Mutating a minibinder against a bacterial cupin domain-containing protein

The target is a bacterial cupin domain-containing protein with this sequence: MEQLVEVINLWADEEGVSHFRDIKIPLNAHPMGGALSEPLKTSGLWFRQTEENQDLGWHPAPRRQLVVTLSGGVAELTASDGEARLIHPGDIVLVEDTFGQGHKSKAFDGLPRNSIFIALED

The starting minibinder has this sequence: NMREKLKKEVAELLEKLAREWKELVNSGAPEEEREKKLREYVAVLQEARKAGLDEAVNPFQPII

Co-folded model of the target and the binder:
Amino acid sequence: MEQLVEVINLWADEEGVSHFRDIKIPLNAHPMGGALSEPLKTSGLWFRQTEENQDLGWHPAPRRQLVVTLSGGVAELTASDGEARLIHPGDIVLVEDTFGQGHKSKAFDGLPRNSIFIALED
Amino acid sequence: NMREKLKKEVAELLEKLAREWKELVNSGAPEEEREKKLREYVAVLQEARKAGLDEAVNPFQPII
């Protein structure tokens, strides 16, 4: 039985162009039940609520971070290679395009979102 | 102390840049001007992280 968590990864290539890829975080069975990943080291965590009609222009990520959408509307993320992805509640994005053109983000449906941002240690 | 003074100065700068960005948005400024201000804001966040000041700065810090 394969146990995993799917994560959308937004990353930058060596020319500074951002791209999406899909990664799977393996989970290992725990002797007391359930399963968990290898630990990730973090340096901070924020709860965030976006406004209605949130719309940001091109920018790189301020740091490597996980963004977990908990509830609310749908985000549209656009990478600088031209690909766009819809991010729904329950989706996890690993944001790593810390240089280059970065990405755009906006409220696809105009609704606010509740999310957790988790800063990752390098 | 010096570290706390730097954290305050960075927080104030980020707040100023965020207000300027909001004013550009509200006034209908050209997209290029709004994006330039947004990139200035992100650059300050990146420099603050490199200097170890990241944990002390303002509520706009997490963006995607």

All structures and binding effects described here are computed predictions, and none has been measured.

The first step is K22R, at a lysine in the binder's first helix that has no lasting contact with the target. Predicted affinity rises, and the mutation is kept. R22 forms a salt bridge with target E51, probably because arginine's longer reach and broad charged tip make the carboxylate easier to engage.

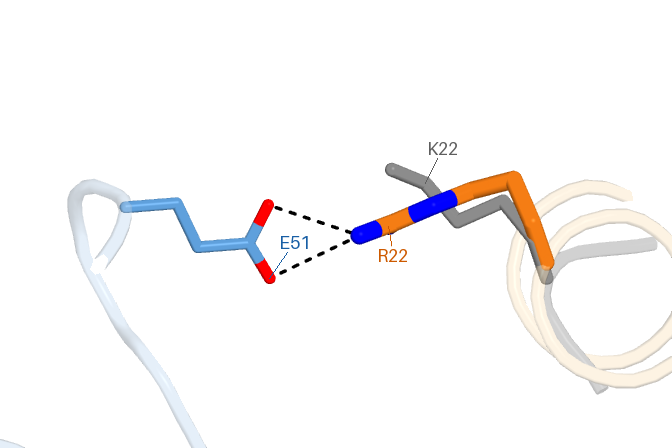
K22R beside target E51, with the old side chain in gray, the new one in orange and target residues in blue. Dashes in these pictures mark polar contacts in a single prediction; only those that persist from model to model count as bonds in the text.

Step two, V42Y, changes a valine in the second helix that rests against target H59, P60 and P62. The variant comes out far behind the best design so far in the prediction and is dropped. The model cannot place it reliably, and a plausible reason is that the ring is too large for the space valine fills.

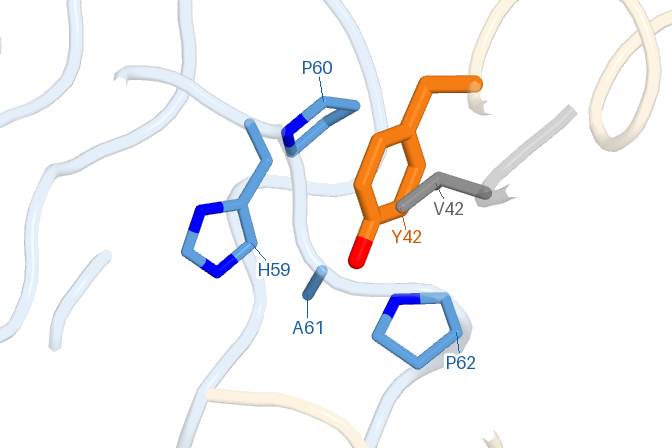
V42Y with target H59, P60, A61 and P62.

In step three, P62Y replaces a proline in the binder's C-terminal loop that lies against target W46 and F117. Predicted affinity falls, so proline stays. No dependable bound structure emerges; the loop may need proline's rigidity or its compact shape.

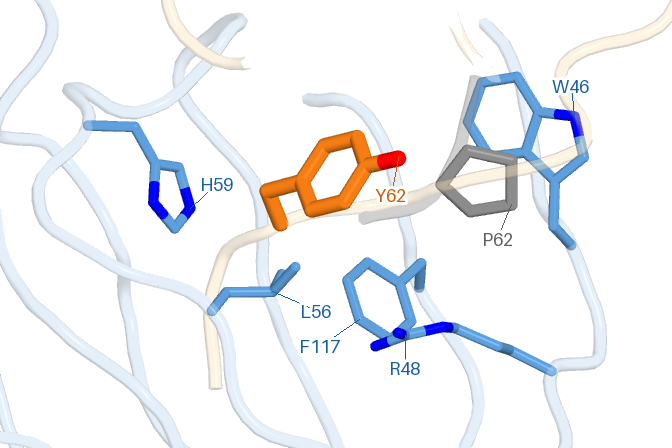
Binder P62Y overlaid on the earlier pose, near target W46, R48 and F117.

Step four, V42T, returns to the valine that touches target H59, P60 and P62. By the model, this variant is much less likely to bind, and it is set aside with its position on the target unresolved. Threonine is about the size of valine but trades a methyl for a hydroxyl. Together with the tyrosine result, this suggests a site that needs a side chain both small and nonpolar.

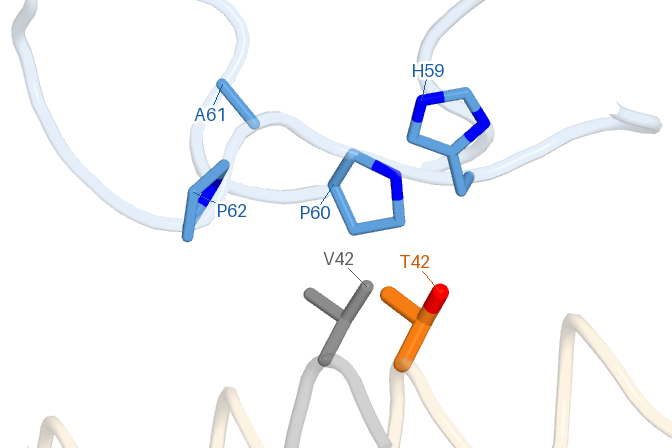
V42T with target H59, P60, A61 and P62.

Step five, E55K, reverses the charge of a binder loop residue that only grazes target S43. It comes out behind in the prediction and is not kept. The model finds no settled arrangement, and so faint a contact does not explain the loss.

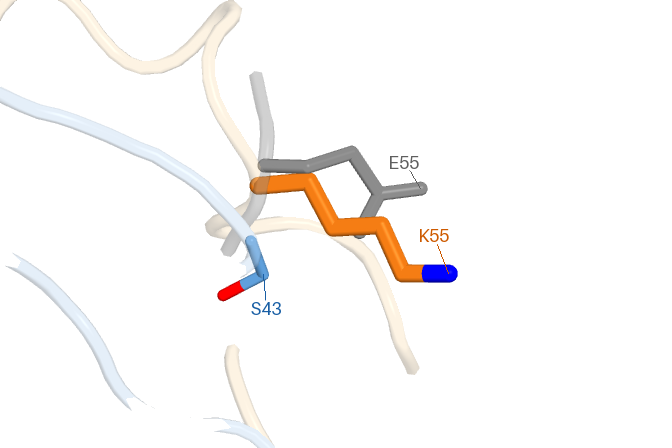
E55K beside target S43.

Step six makes two loop mutations, V57A + I64F. Binder V57 has no regular partner, while the backbone of I64 hydrogen-bonds to target R48. Predicted affinity rises, and both are carried forward. A57 also lacks a partner, but F64 settles among target V67, L77, V93, V95 and S105, with backbone hydrogen bonds to target H59 and H103. Filling this mostly hydrophobic pocket is the likely gain, although the two mutations are not tested separately.

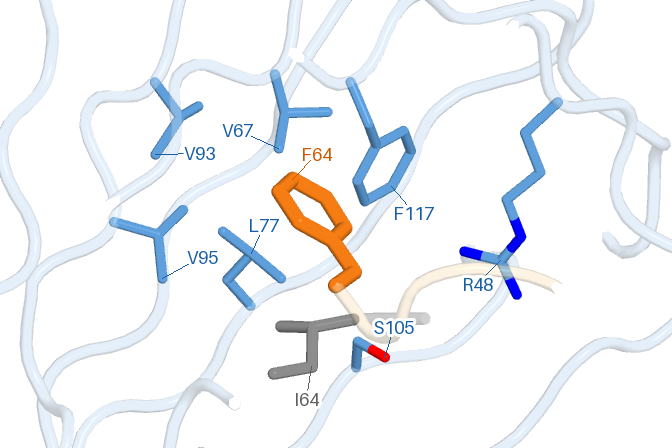
I64F among target R48, V67, L77, V93, V95 and S105.

Step seven is L45Y, at a second-helix leucine that leans on target P62. The variant comes out ahead in the prediction and becomes the best design so far. Y45 keeps that contact, lies along target R63 and hydrogen-bonds to it. Binder F60 also gains a contact with target P62, and binder P62 a backbone hydrogen bond to target R48. Tyrosine seems to suit the spot by offering both a flat packing surface and a polar tip.

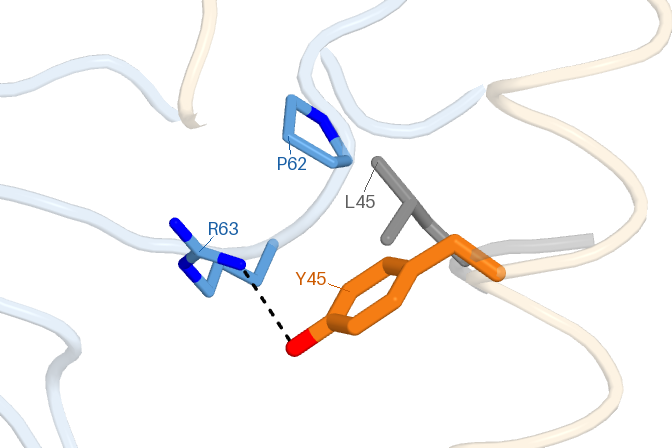
L45Y with target P62 and R63.

Step eight combines R22H + E35Q + Y45D. Binder R22 pairs with target E51, and binder Y45 covers target P62 and R63. E35, in the second helix, touches target G57 and W58 and hydrogen-bonds to the latter's backbone. Predicted affinity falls sharply, and all three are discarded. No reliable complex is obtained. Shortening the arginine and removing the tyrosine ring could both be costly, but the blame cannot be apportioned.

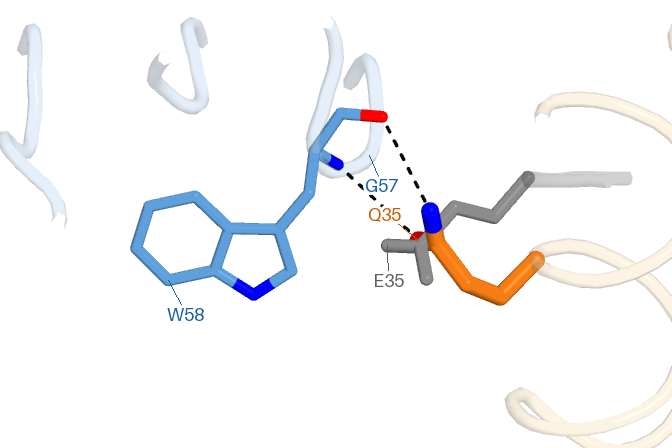
E35Q with target G57 and W58.

In step nine, W21Y alters a first-helix tryptophan that sits against target L56. The model rates the variant less likely to bind, so tryptophan remains. Y21 still touches target L56, but the salt bridge between binder R22 and target E51 disappears. The larger ring may help hold this part of the helix in position.

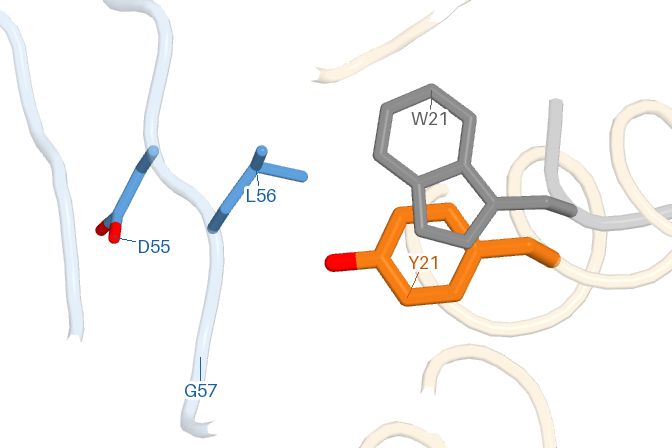
W21Y with target D55, L56 and G57.

Step ten, I63F, changes a loop isoleucine that contacts target L56, H59 and P62 and makes a backbone hydrogen bond to target Q65. It finishes far behind in the prediction and is rejected. F63 lies instead against target R48, L56 and F117. Binder P62 loses its hold on target W46 and R48, and binder F64 its backbone bond to target H59. Making room for the ring apparently dislodges both neighbors.

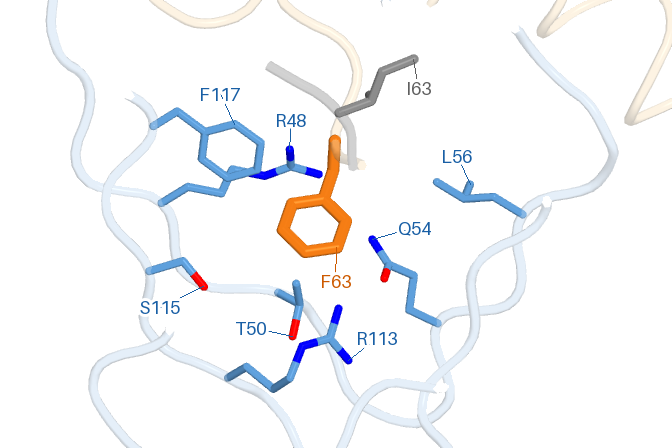
I63F with surrounding target residues, including R48, L56 and F117.

Step eleven is R34K, at a second-helix arginine with no persistent target contact. Predicted affinity is essentially unchanged, and arginine is retained. Lysine finds no partner either, as might be expected of a charge-preserving swap outside the contact surface.

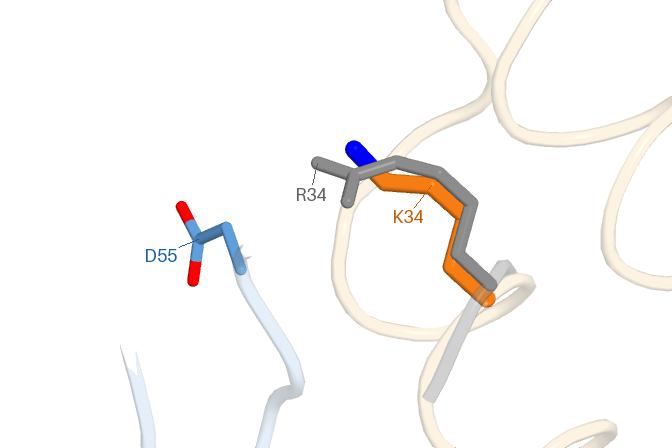
R34K with target D55.

Step twelve, R34S + L38E, changes the same arginine along with a leucine one turn away that presses on target L56 and H59. Binding becomes much less likely, by the model, and neither mutation is kept. The variant has no well-defined placement. Putting a carboxylate into a packed contact is the probable cause, though the serine may contribute.

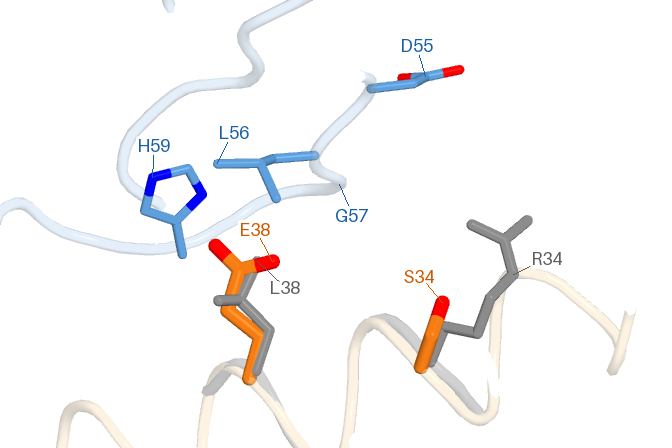
R34S + L38E overlaid on the earlier pose, with target D55, L56, G57 and H59.

Step thirteen is R22K + Y45L + F64I. Binder R22 pairs with target E51, binder Y45 engages target P62 and R63, and binder F64 fills the hydrophobic pocket. Predicted affinity falls steeply, leaving the best design so far as it is. K22 preserves the salt bridge, but L45 reaches only target P62 and I64 only target H103; other loop contacts with target R48 and P62 vanish too. This points more to the two missing rings than to the lysine.

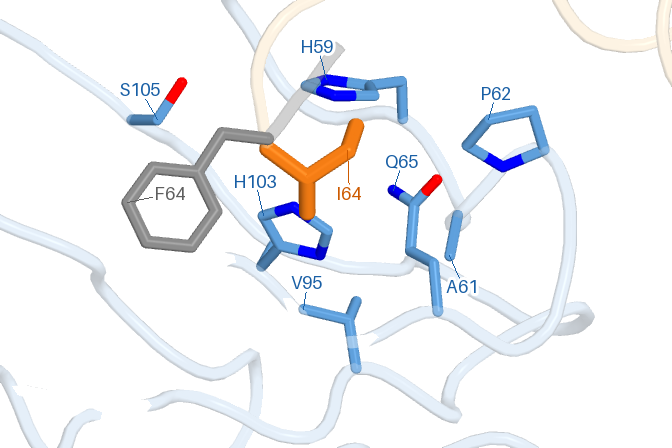
F64I with nearby target residues, including H59, V95, H103 and S105.

In step fourteen, F60Y adds a hydroxyl to a loop phenylalanine that touches target P62. The variant comes out behind in the prediction and is dropped. Y60 holds no stable contact, and binder P62 loses target W46, R48 and F117. The hydroxyl may be poorly accommodated, moving the ring and the adjoining loop.

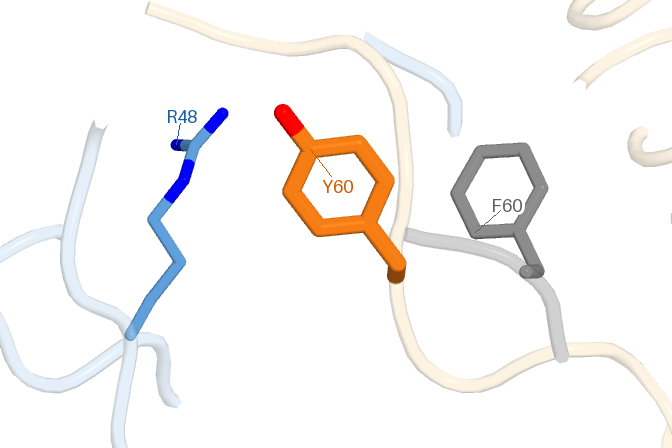
F60Y near target R48, with the old binder overlaid on the new pose.

Step fifteen, E12K + L17M + V25Y, changes three first-helix residues, none in sustained contact with the target. Predicted affinity rises, and all three are carried forward. K12 and M17 remain without partners, while Y25 just brushes target E51, N53 and D55. Binder V42 and F60 lose contact with target P62.

The end of the binder's loop also slips by one residue. Binder P62 leaves target W46 for target P62 and R63, binder I63 takes over target W46, R48 and F117, and binder F64 moves from the pocket to target L56, H59, P62 and Q65. The gain could reflect this rearrangement, the new tyrosine or a steadier helix; the contacts do not single out a cause or a mutation.

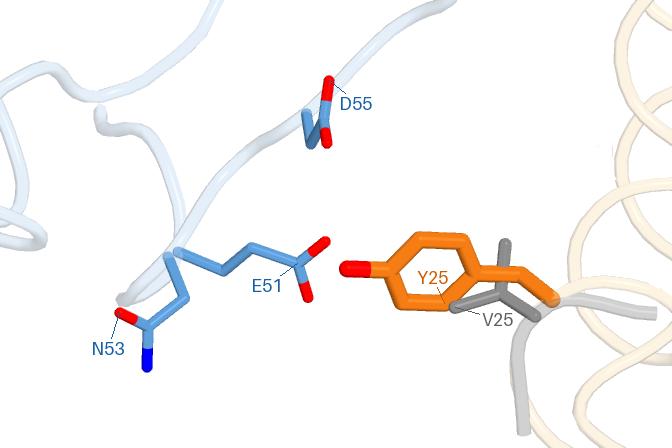
V25Y with target E51, N53 and D55.

Step sixteen combines R22K + L38Q + F64N. Binder R22 pairs with target E51, binder L38 covers target L56, G57 and H59, and binder F64 lies on target L56, H59 and P62. The model finds the variant far less likely to bind, and it is discarded. No trustworthy pose results. Two polar amides replace hydrophobic side chains on the same target patch, which probably matters more than the lysine, since that kept the salt bridge earlier.

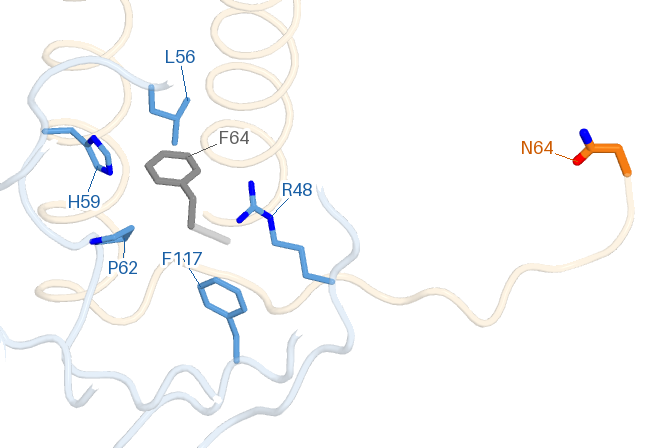
F64N overlaid on the earlier pose, with target R48, L56, H59, P62 and F117.

Step seventeen, A56E + F64D, places two acids in the loop. Binder A56 lightly touches target S43 and W46, and binder F64 rests on target L56, H59 and P62. Predicted affinity falls a long way, and the pair is not kept. The binder shifts, leaving E56 without a partner, while D64 forms salt bridges with target R48 and R113. Binder P59 gains target W46, but binder L38 loses target G57 and binder P62 loses target P62 and R63. The new charge pairs seem unable to repay the lost packing.

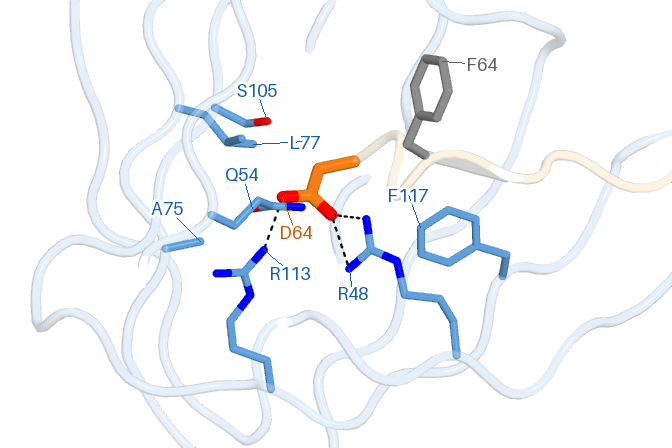
F64D with nearby target residues, including R48, R113 and F117.

Step eighteen, L38R, changes only the leucine lying on target L56, G57 and H59. It comes out far behind in the prediction, so leucine stays. As with the variants carrying glutamate or glutamine here, the model cannot settle on a complex. This single mutation gives the clearest sign that the position needs a hydrophobic side chain of suitable size.

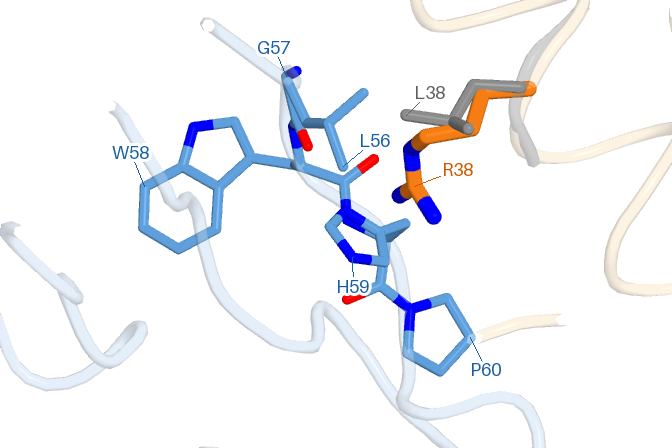
L38R overlaid on the earlier pose, with target L56, G57, W58, H59 and P60.

Step nineteen is I63V + F64Y. Binder I63 contacts target W46 and F117, binder F64 contacts target L56, H59 and P62, and their backbones bond to target R48 and Q65, respectively. Predicted affinity falls greatly, and both mutations are rejected. In a shifted pose, V63 only skims the target, while Y64 enters the pocket lined by target V67, A75, L77 and V93. Binder V42 and F60 regain target P62, but binder P62 loses target P62 and R63. A looser fit at valine or the burial of tyrosine's hydroxyl could be responsible.

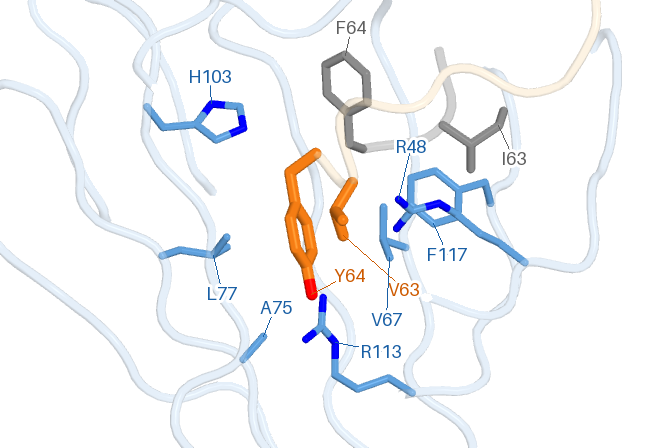
I63V + F64Y near target R48, V67, L77, H103 and F117, with the old binder overlaid on the new pose.

The best design overall comes from step fifteen and carries E12K + L17M + K22R + V25Y + L45Y + V57A + I64F. It is far ahead of the starting design in the prediction, with a confidently modelled interface.

Its sequence is: NMREKLKKEVAKLLEKMAREWRELYNSGAPEEEREKKLREYVAVYQEARKAGLDEAANPFQPIF

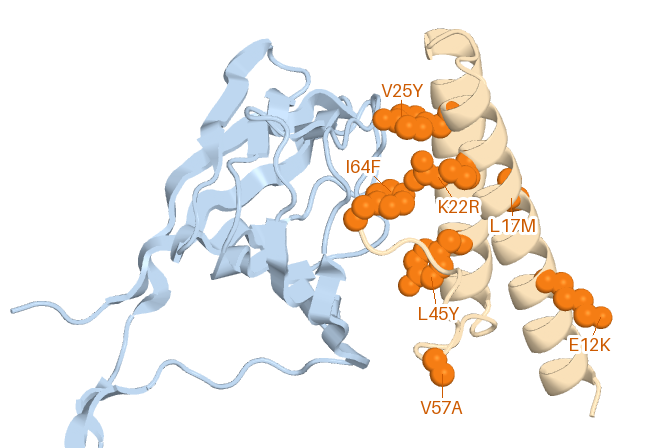
The whole final complex, with the target in pale blue, the binder in pale orange and side chains that differ from the start as orange spheres.

Against this target, the predictions favor a binder whose helices lay closely fitting hydrophobic side chains along the stretch from target L56 to P62: tryptophan at binder position 21, leucine at 38 and a small, nonpolar valine at 42. They favor arginine at 22 to pair with target E51, and tyrosine at 45 to span target P62 and R63. Binder E35, R39 and Q46 add hydrogen bonds to the target backbone, and binder R49 pairs with target D122, although none of these four is tested alone.

In the binder's loop, the predictions favor phenylalanine at 60, proline at 62, isoleucine at 63 and phenylalanine at 64, the last always judged alongside other mutations. The loop's seating varies between models, so these preferences are firmer than its exact contacts. The predictions argue against charged or polar residues at 38, bulk or a hydroxyl at 42, an aromatic ring at 62 or 63, hydroxyls on the loop phenylalanines, and giving up hydrophobic packing in exchange for salt bridges.